# Minibinder substitutions against an ImmA/IrrE metallo-endopeptidase

The target is the ImmA/IrrE family metallo-endopeptidase from Tomitella fengzijianii.

Target sequence: MRVRIEVVDPGPGRLGSYSHRRRTIRLRPGMNRRQARSVLAHELAHAHRGDEPTGSGWMDLRAEREADRLAAEYLIEADEVRIAEVAYGPNWPAIAYELEVSDHLLAVWRAERRRKVTCG

Starting binder sequence: MRKRRKKLKAARKEVARLYQKVINRLARLARRLFRQNSPDKDLYFDVKKFKRRIKRLERLAKKIRRKEREVEEEEEEEEEEEEEEEEE

Structure prediction before any mutation:
């Protein structure tokens, strides 16, 4: 699937957006590299899923959570997190910086790991 | 021997192992990419992903070596202090 990426205002209160009709991702200008990478991965996850707003708040929230989960899975390698934890200790902002991801996506990844350990 | 030092040594070995594994995988994918007249999109993205992973592993290896030196210096200072306290 071909997706166009534009560096333009994606709308109020947003860092990025995806339109499935237009096959276009919009990224807010001025983001640092880690943030831009993480926002792009999130919007690519929407593109991969074929997401469009449904009008249902619950369904749209679920789609956002799934996009975050996929972006974190794509960008973050468990072995690199383990190694970074040894090198930096529990300094999660430093770990996110080193792994080239946003603090948000690393937090998503960590929450997902806890669910897998405690849930079958 | 300190628990931190053992963890750092194990992490250094793991980085080296992962680095070699990723390089070998990248070499296989690159050969496949060069053989294709019109390479598929997933193969191209896999190559780029592995290249980024190699760069991250190189940086982590450097950080671990720096941390190892810091811990070694701390342990030497602690040993000198213990020896001074035991002199009587």
């Amino acid at each position: 699937m071909r997706v166009r990426i534009e560096v333009v205002d994606p709308g109020p209160g947003r860092l990025g957006s995806y339109s499935h009709r237009r096959r276009t991702i919009r990224l807010r200008p001025g983001m640092n590299r880690r943030q831009a990478r993480s926002v792009l991965a999130h919007e690519l996850a929407h593109a991969h899923r074929g997401d469009e707003p449904t009008g249902s708040g619950w369904m749209d929230l679920r789609a956002e959570r799934e996009a975050d989960r996929l972006a974190a899975e794509y960008l973050i390698e468990a072995d690199e997190v383990r190694i970074a934890e040894v090198a930096y200790g529990p300094n999660w902002p430093a770990i996110a910086y080193e792994l080239e991801v946003s603090d948000h996506l690393l937090a998503v990844w960590r929450a997902e790991r806890r669910r897998k350990v405690t849930c079958g | 021997m300190r628990k931190r030092r053992k963890k750092l040594k194990a992490a250094r070995k793991e980085v080296a192992r992962l680095y070699q594994k990723v390089i070998n995988r990248l070499a296989r994918l690159a050969r496949r990419l060069f053989r294709q007249n019109s390479p598929d999109k997933d193969l191209y993205f896999d190559v780029k992903k592995f290249k980024r992973r190699i760069k991250r592993l190189e940086r982590l290896a450097k950080k671990i070596r720096r941390k190892e030196r810091e811990v070694e210096e701390e342990e030497e200072e602690e040993e000198e202090e213990e020896e001074e306290e035991e002199e009587e």

All structures and binding outcomes here are computed predictions, and none has been tested experimentally.

## Around target Ile83 and Ala87

When K7Y and L60I are modeled together, the complex is strongly destabilized. In the starting binder, Lys7 grazes target Val86, while Leu60 in helix 2 rests against target Glu80, Ile83, Ala84 and Glu98. The variant has no reliable placement on the target, so contacts cannot show which substitution is responsible.

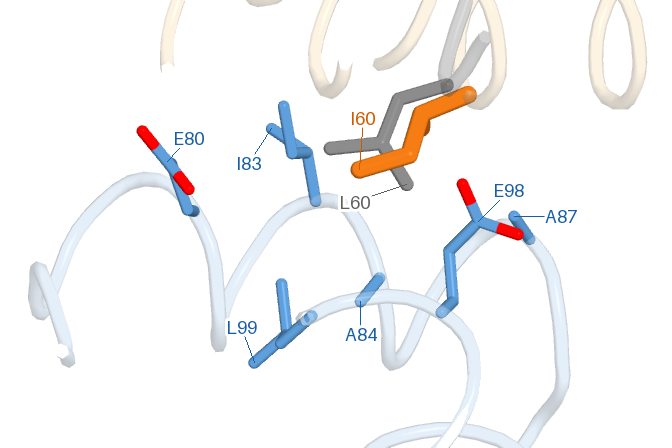
L60I near target Glu80, Ile83 and Ala84, with the old side chain gray, the new one orange and target residues blue. Dashes in these pictures mark polar contacts in a single prediction; the discussion ignores those that don't recur across predictions.

K67N comes out as a predicted gain for binding. The helix 2 lysine only brushes target Ala87, whereas asparagine hydrogen-bonds to that residue's backbone. The short amide probably suits this spot better, even though binder Leu60 loses contact with target Glu98. This variant becomes the working design.

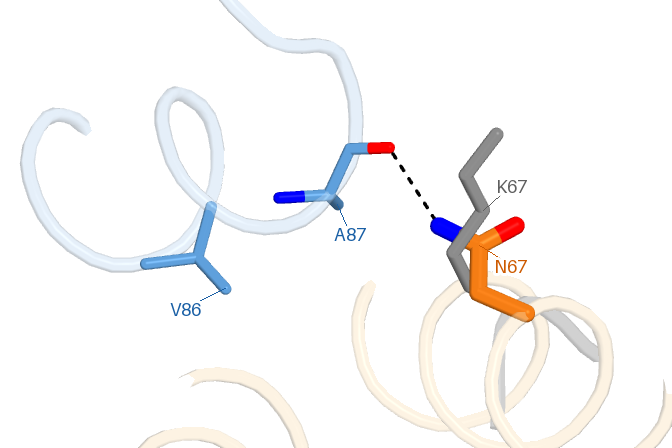
K67N beside target Val86 and Ala87.

The R59Y and L60E variant shows sharply reduced predicted binding. Binder Arg59 normally forms salt bridges with target Glu98 and Glu100 and a hydrogen bond to the Glu98 backbone. No dependable pose emerges, plausibly because tyrosine removes that positive charge while glutamate brings a negative one against nonpolar target Ile83 and Ala84.

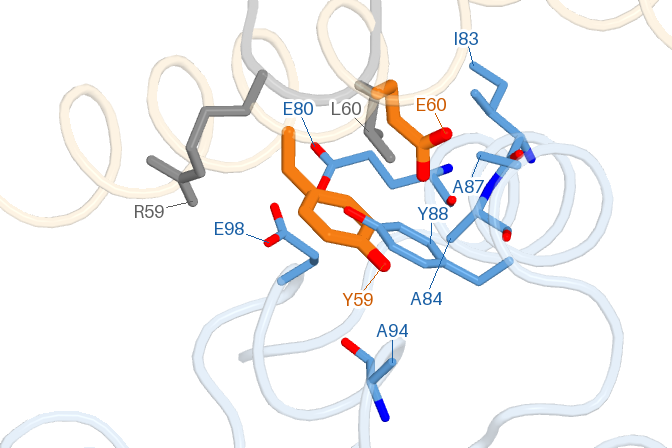
R59Y and L60E laid onto the earlier pose, near target Ile83, Ala84 and Glu98.

What V15L and L18M do is leave predicted binding about where it was. In helix 1, methionine extends the leucine's contact with target Asp79 to Glu80 and Ile83, but binder Leu15 meets target Ile83 less closely than valine did. Gains and losses may cancel, and neither substitution is kept.

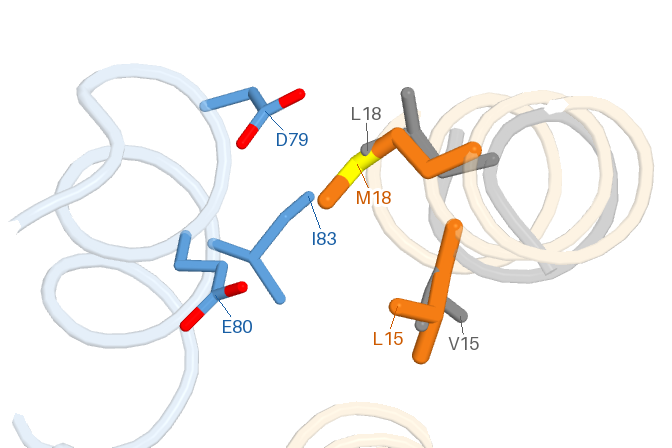
V15L and L18M beside target Asp79, Glu80 and Ile83.

## The target's acidic stretch from Glu77 to Glu80

Modeling R53K with L60F greatly destabilizes the complex. Binder Arg53 lies against target Glu77 and pairs with target Asp79 and Glu80, while the variant has no trustworthy pose. Lysine keeps the charge but may bridge these acids less well, and phenylalanine may crowd target Ile83 and Ala84.

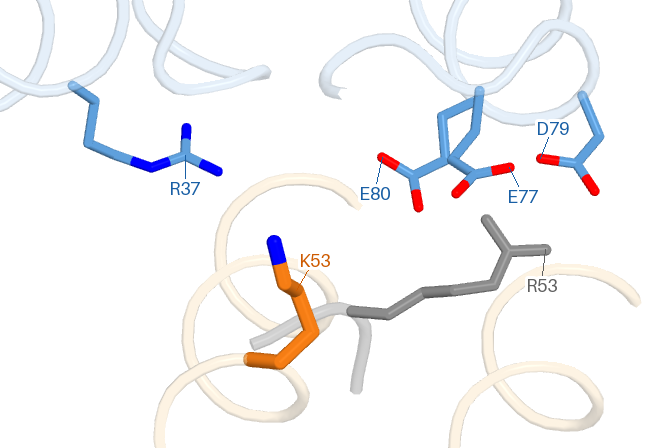
R53K laid onto the earlier pose, near target Glu77, Asp79 and Glu80.

R53Q with R56L amounts to a large predicted loss for binding. Binder Gln53 offers a hydrogen bond to target Glu80 in place of the arginine's salt bridges. Binder Leu56 still touches target Leu99 but gives up the ion pairs with target Glu80 and Glu100. Neutral side chains seem a poor replacement for positive ones on this acidic surface.

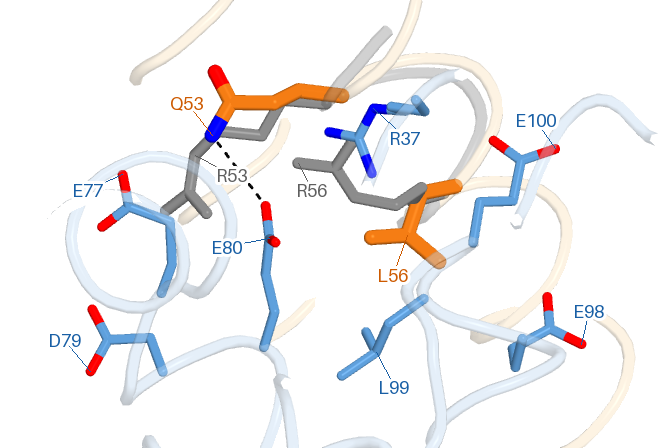
R53Q and R56L among target Asp79, Glu80, Leu99 and Glu100.

The E14F and K49R variant shows improved predicted binding. In helix 1, phenylalanine trades a salt bridge to target Arg82 for packing across target Asp79, Arg82 and Ile83. In helix 2, where lysine only skimmed the surface, arginine pairs with target Glu77, leans on target Tyr74 and hydrogen-bonds to its backbone. Either substitution could supply the gain, and both enter the working design.

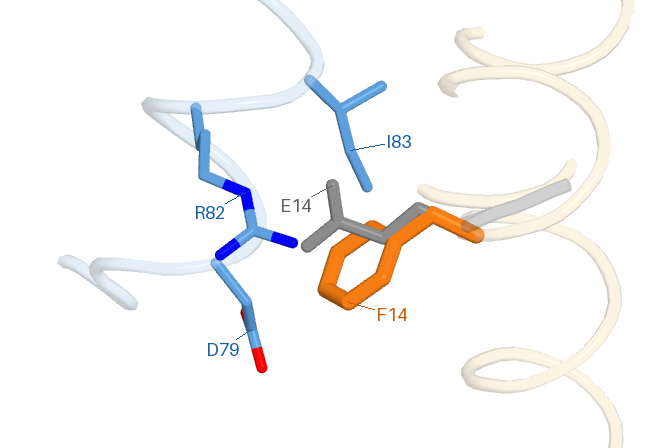
E14F beside target Asp79, Arg82 and Ile83.

## Binder helix 1 and its partner helix

What K7Y does alone is cut predicted binding severely. Binder Lys7 makes only glancing contact with target Val86, yet with tyrosine the binder cannot be placed reliably. So light a contact does not explain the loss.

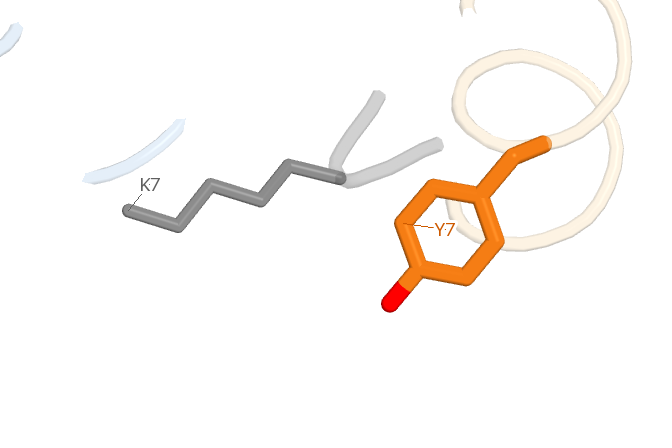
K7Y laid onto the earlier pose, with no target residue close enough to draw.

When L8F and R56E are modeled, the complex is heavily destabilized, leaving no credible pose. Binder Leu8 hardly reaches target Val86, whereas binder Arg56 pairs with target Glu80 and Glu100. Reversing its charge probably turns that attraction into repulsion, although the bulkier residue at position 8 may contribute.

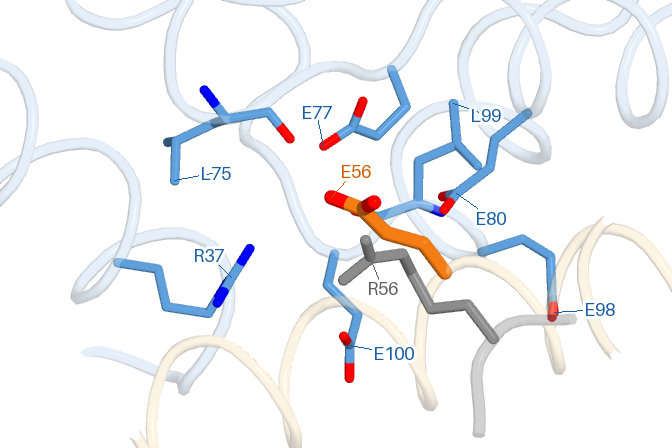
R56E laid onto the earlier pose, near target Arg37, Glu80 and Glu100.

L18F with I64A counts as a major loss for predicted binding. In the working design, Leu18 sits against target Asp79 and Ile64 against target Ala87. The variant's placement is uncertain, but the rigid ring may fit poorly where flexible methionine seemed tolerated, and alanine may be too short to reach its partner.

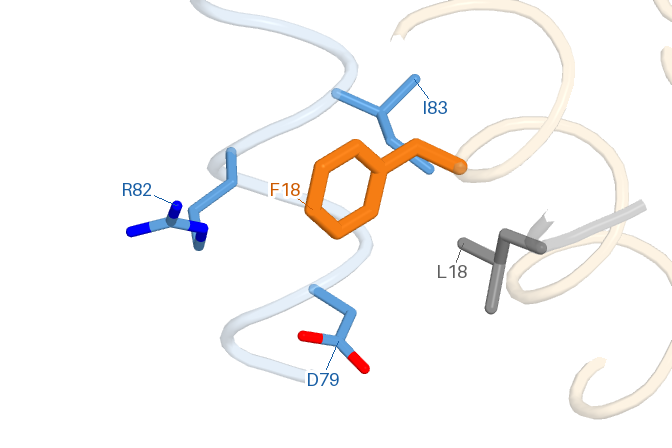
L18F beside target Asp79, Arg82 and Ile83.

## The interface margin and the binder's loop

The L57I variant shows much weaker predicted binding. Binder Leu57 just brushes target Glu80 and Ile83, while isoleucine makes no lasting contact and the binder adopts a different pose. Branching closer to the backbone may disturb helix packing, though the target contacts alone do not establish a cause.

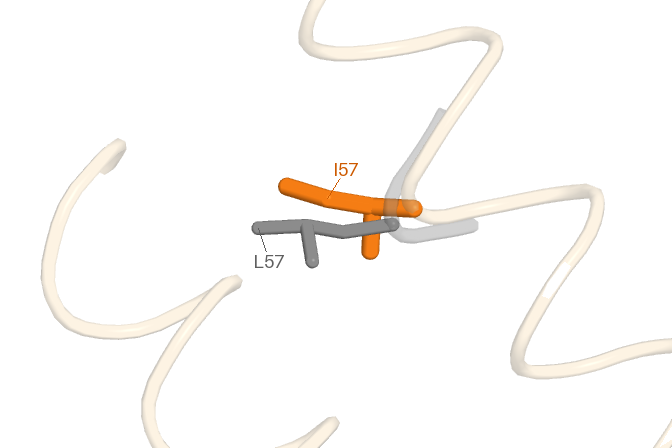
L57I with the old binder laid onto the new pose and no target residue close enough to draw.

Q36A essentially leaves predicted binding as it was. Neither glutamine nor alanine at this binder loop position contacts the target consistently, which fits the neutral result. The working design keeps Gln36.

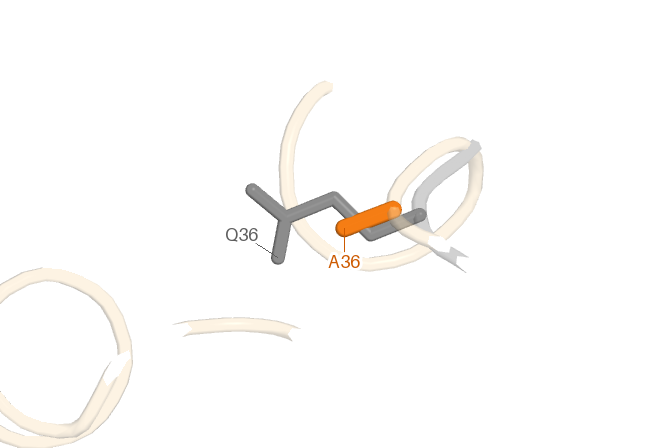
Q36A, with no target residue within drawing range.

## Target Ile83 and the acids at 98 and 100

When K7Y and L60I are modeled on the current working design, the complex is again strongly destabilized. The pose shifts and binder Tyr7 loses the lysine's light touch on target Val86, while binder Ile60 meets target Ile83 and Ala84 as leucine did. K7Y alone already causes a large loss, so the part played by L60I is unclear.

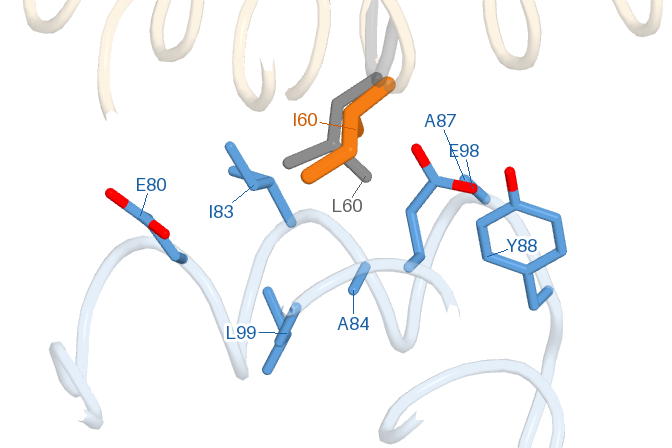
L60I among target Glu80, Ile83, Ala84 and Ala87.

V15A with L60I is predicted to be a large loss for binding. Binder Val15 and Leu60 both press on target Ile83, one from each helix, and the variant has no reliable pose. Shrinking one side chain while reshaping the other may undo this shared hydrophobic contact.

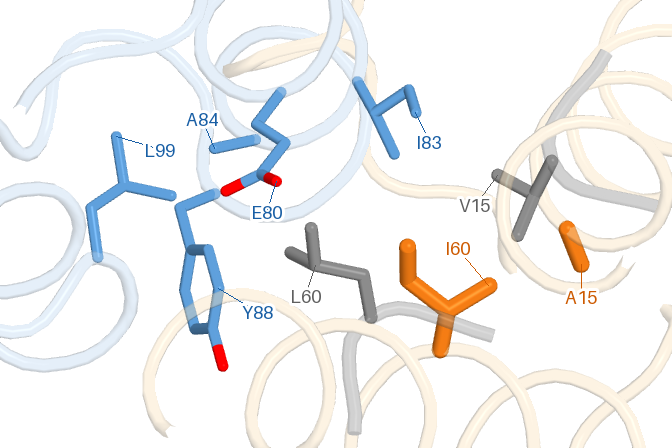
V15A and L60I laid onto the earlier pose, near target Ile83 and Ala84.

The R56Y and R59Y variant shows greatly reduced predicted binding. Between them, the two binder arginines form salt bridges with target Glu80, Glu98 and Glu100. Uncharged tyrosines cannot replace those pairs, a likely reason that no convincing complex forms in the model.

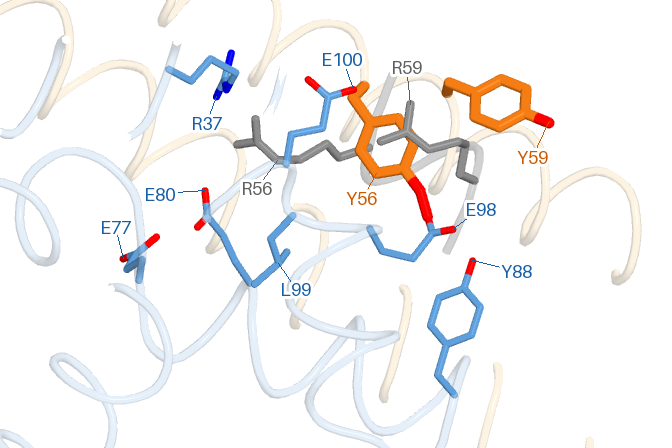
R56Y and R59Y near target Glu80, Glu98 and Glu100.

What V15A and D46Q do together is boost predicted binding, and both join the working design. Binder Ala15 keeps the contact with target Ile83, while position 46 in helix 2 has no persistent target contact before or after. The contacts do not explain the gain, though removing a negative charge may help against an acidic surface. Alanine's acceptance here also casts suspicion on L60I in their earlier pairing.

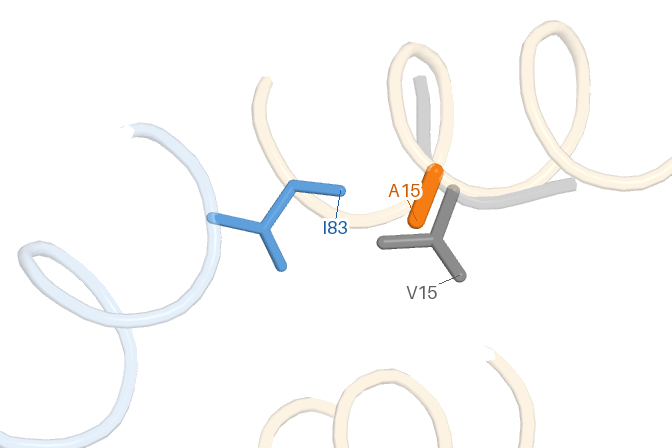
V15A beside target Ile83.

## The whole interface

The best design carries E14F, V15A, D46Q, K49R and K67N. It is predicted to bind far better than the starting binder, and its interface is modeled with confidence.

Final binder sequence: MRKRRKKLKAARKFAARLYQKVINRLARLARRLFRQNSPDKDLYFQVKRFKRRIKRLERLAKKIRRNEREVEEEEEEEEEEEEEEEEE

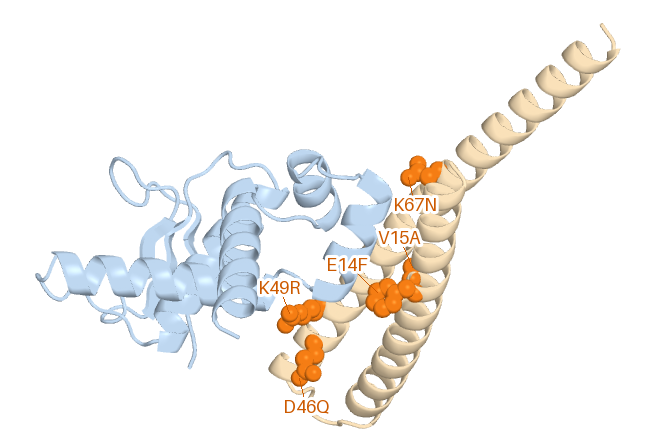
The final complex, with the target pale blue, the binder pale orange and side chains that differ from the start as orange spheres.

The predictions favor arginines at binder positions 49, 53, 56 and 59, facing target Glu77, Glu80, Glu98 and Glu100. Beside them, they favor nonpolar packing, with binder Phe14, Ala15 and Leu60 around target Ile83, binder Leu18 on target Asp79, and binder Ala11 and Ile64 on target Val86. A short amide at binder position 67 adds a hydrogen bond to the backbone of target Ala87.

The predictions disfavor K7Y and L57I, each harmful alone despite the little target contact at those positions. They also argue against removing the positive charge at binder positions 53, 56 or 59, and against replacing binder Leu60, although those substitutions appear only in pairs and their individual costs are uncertain.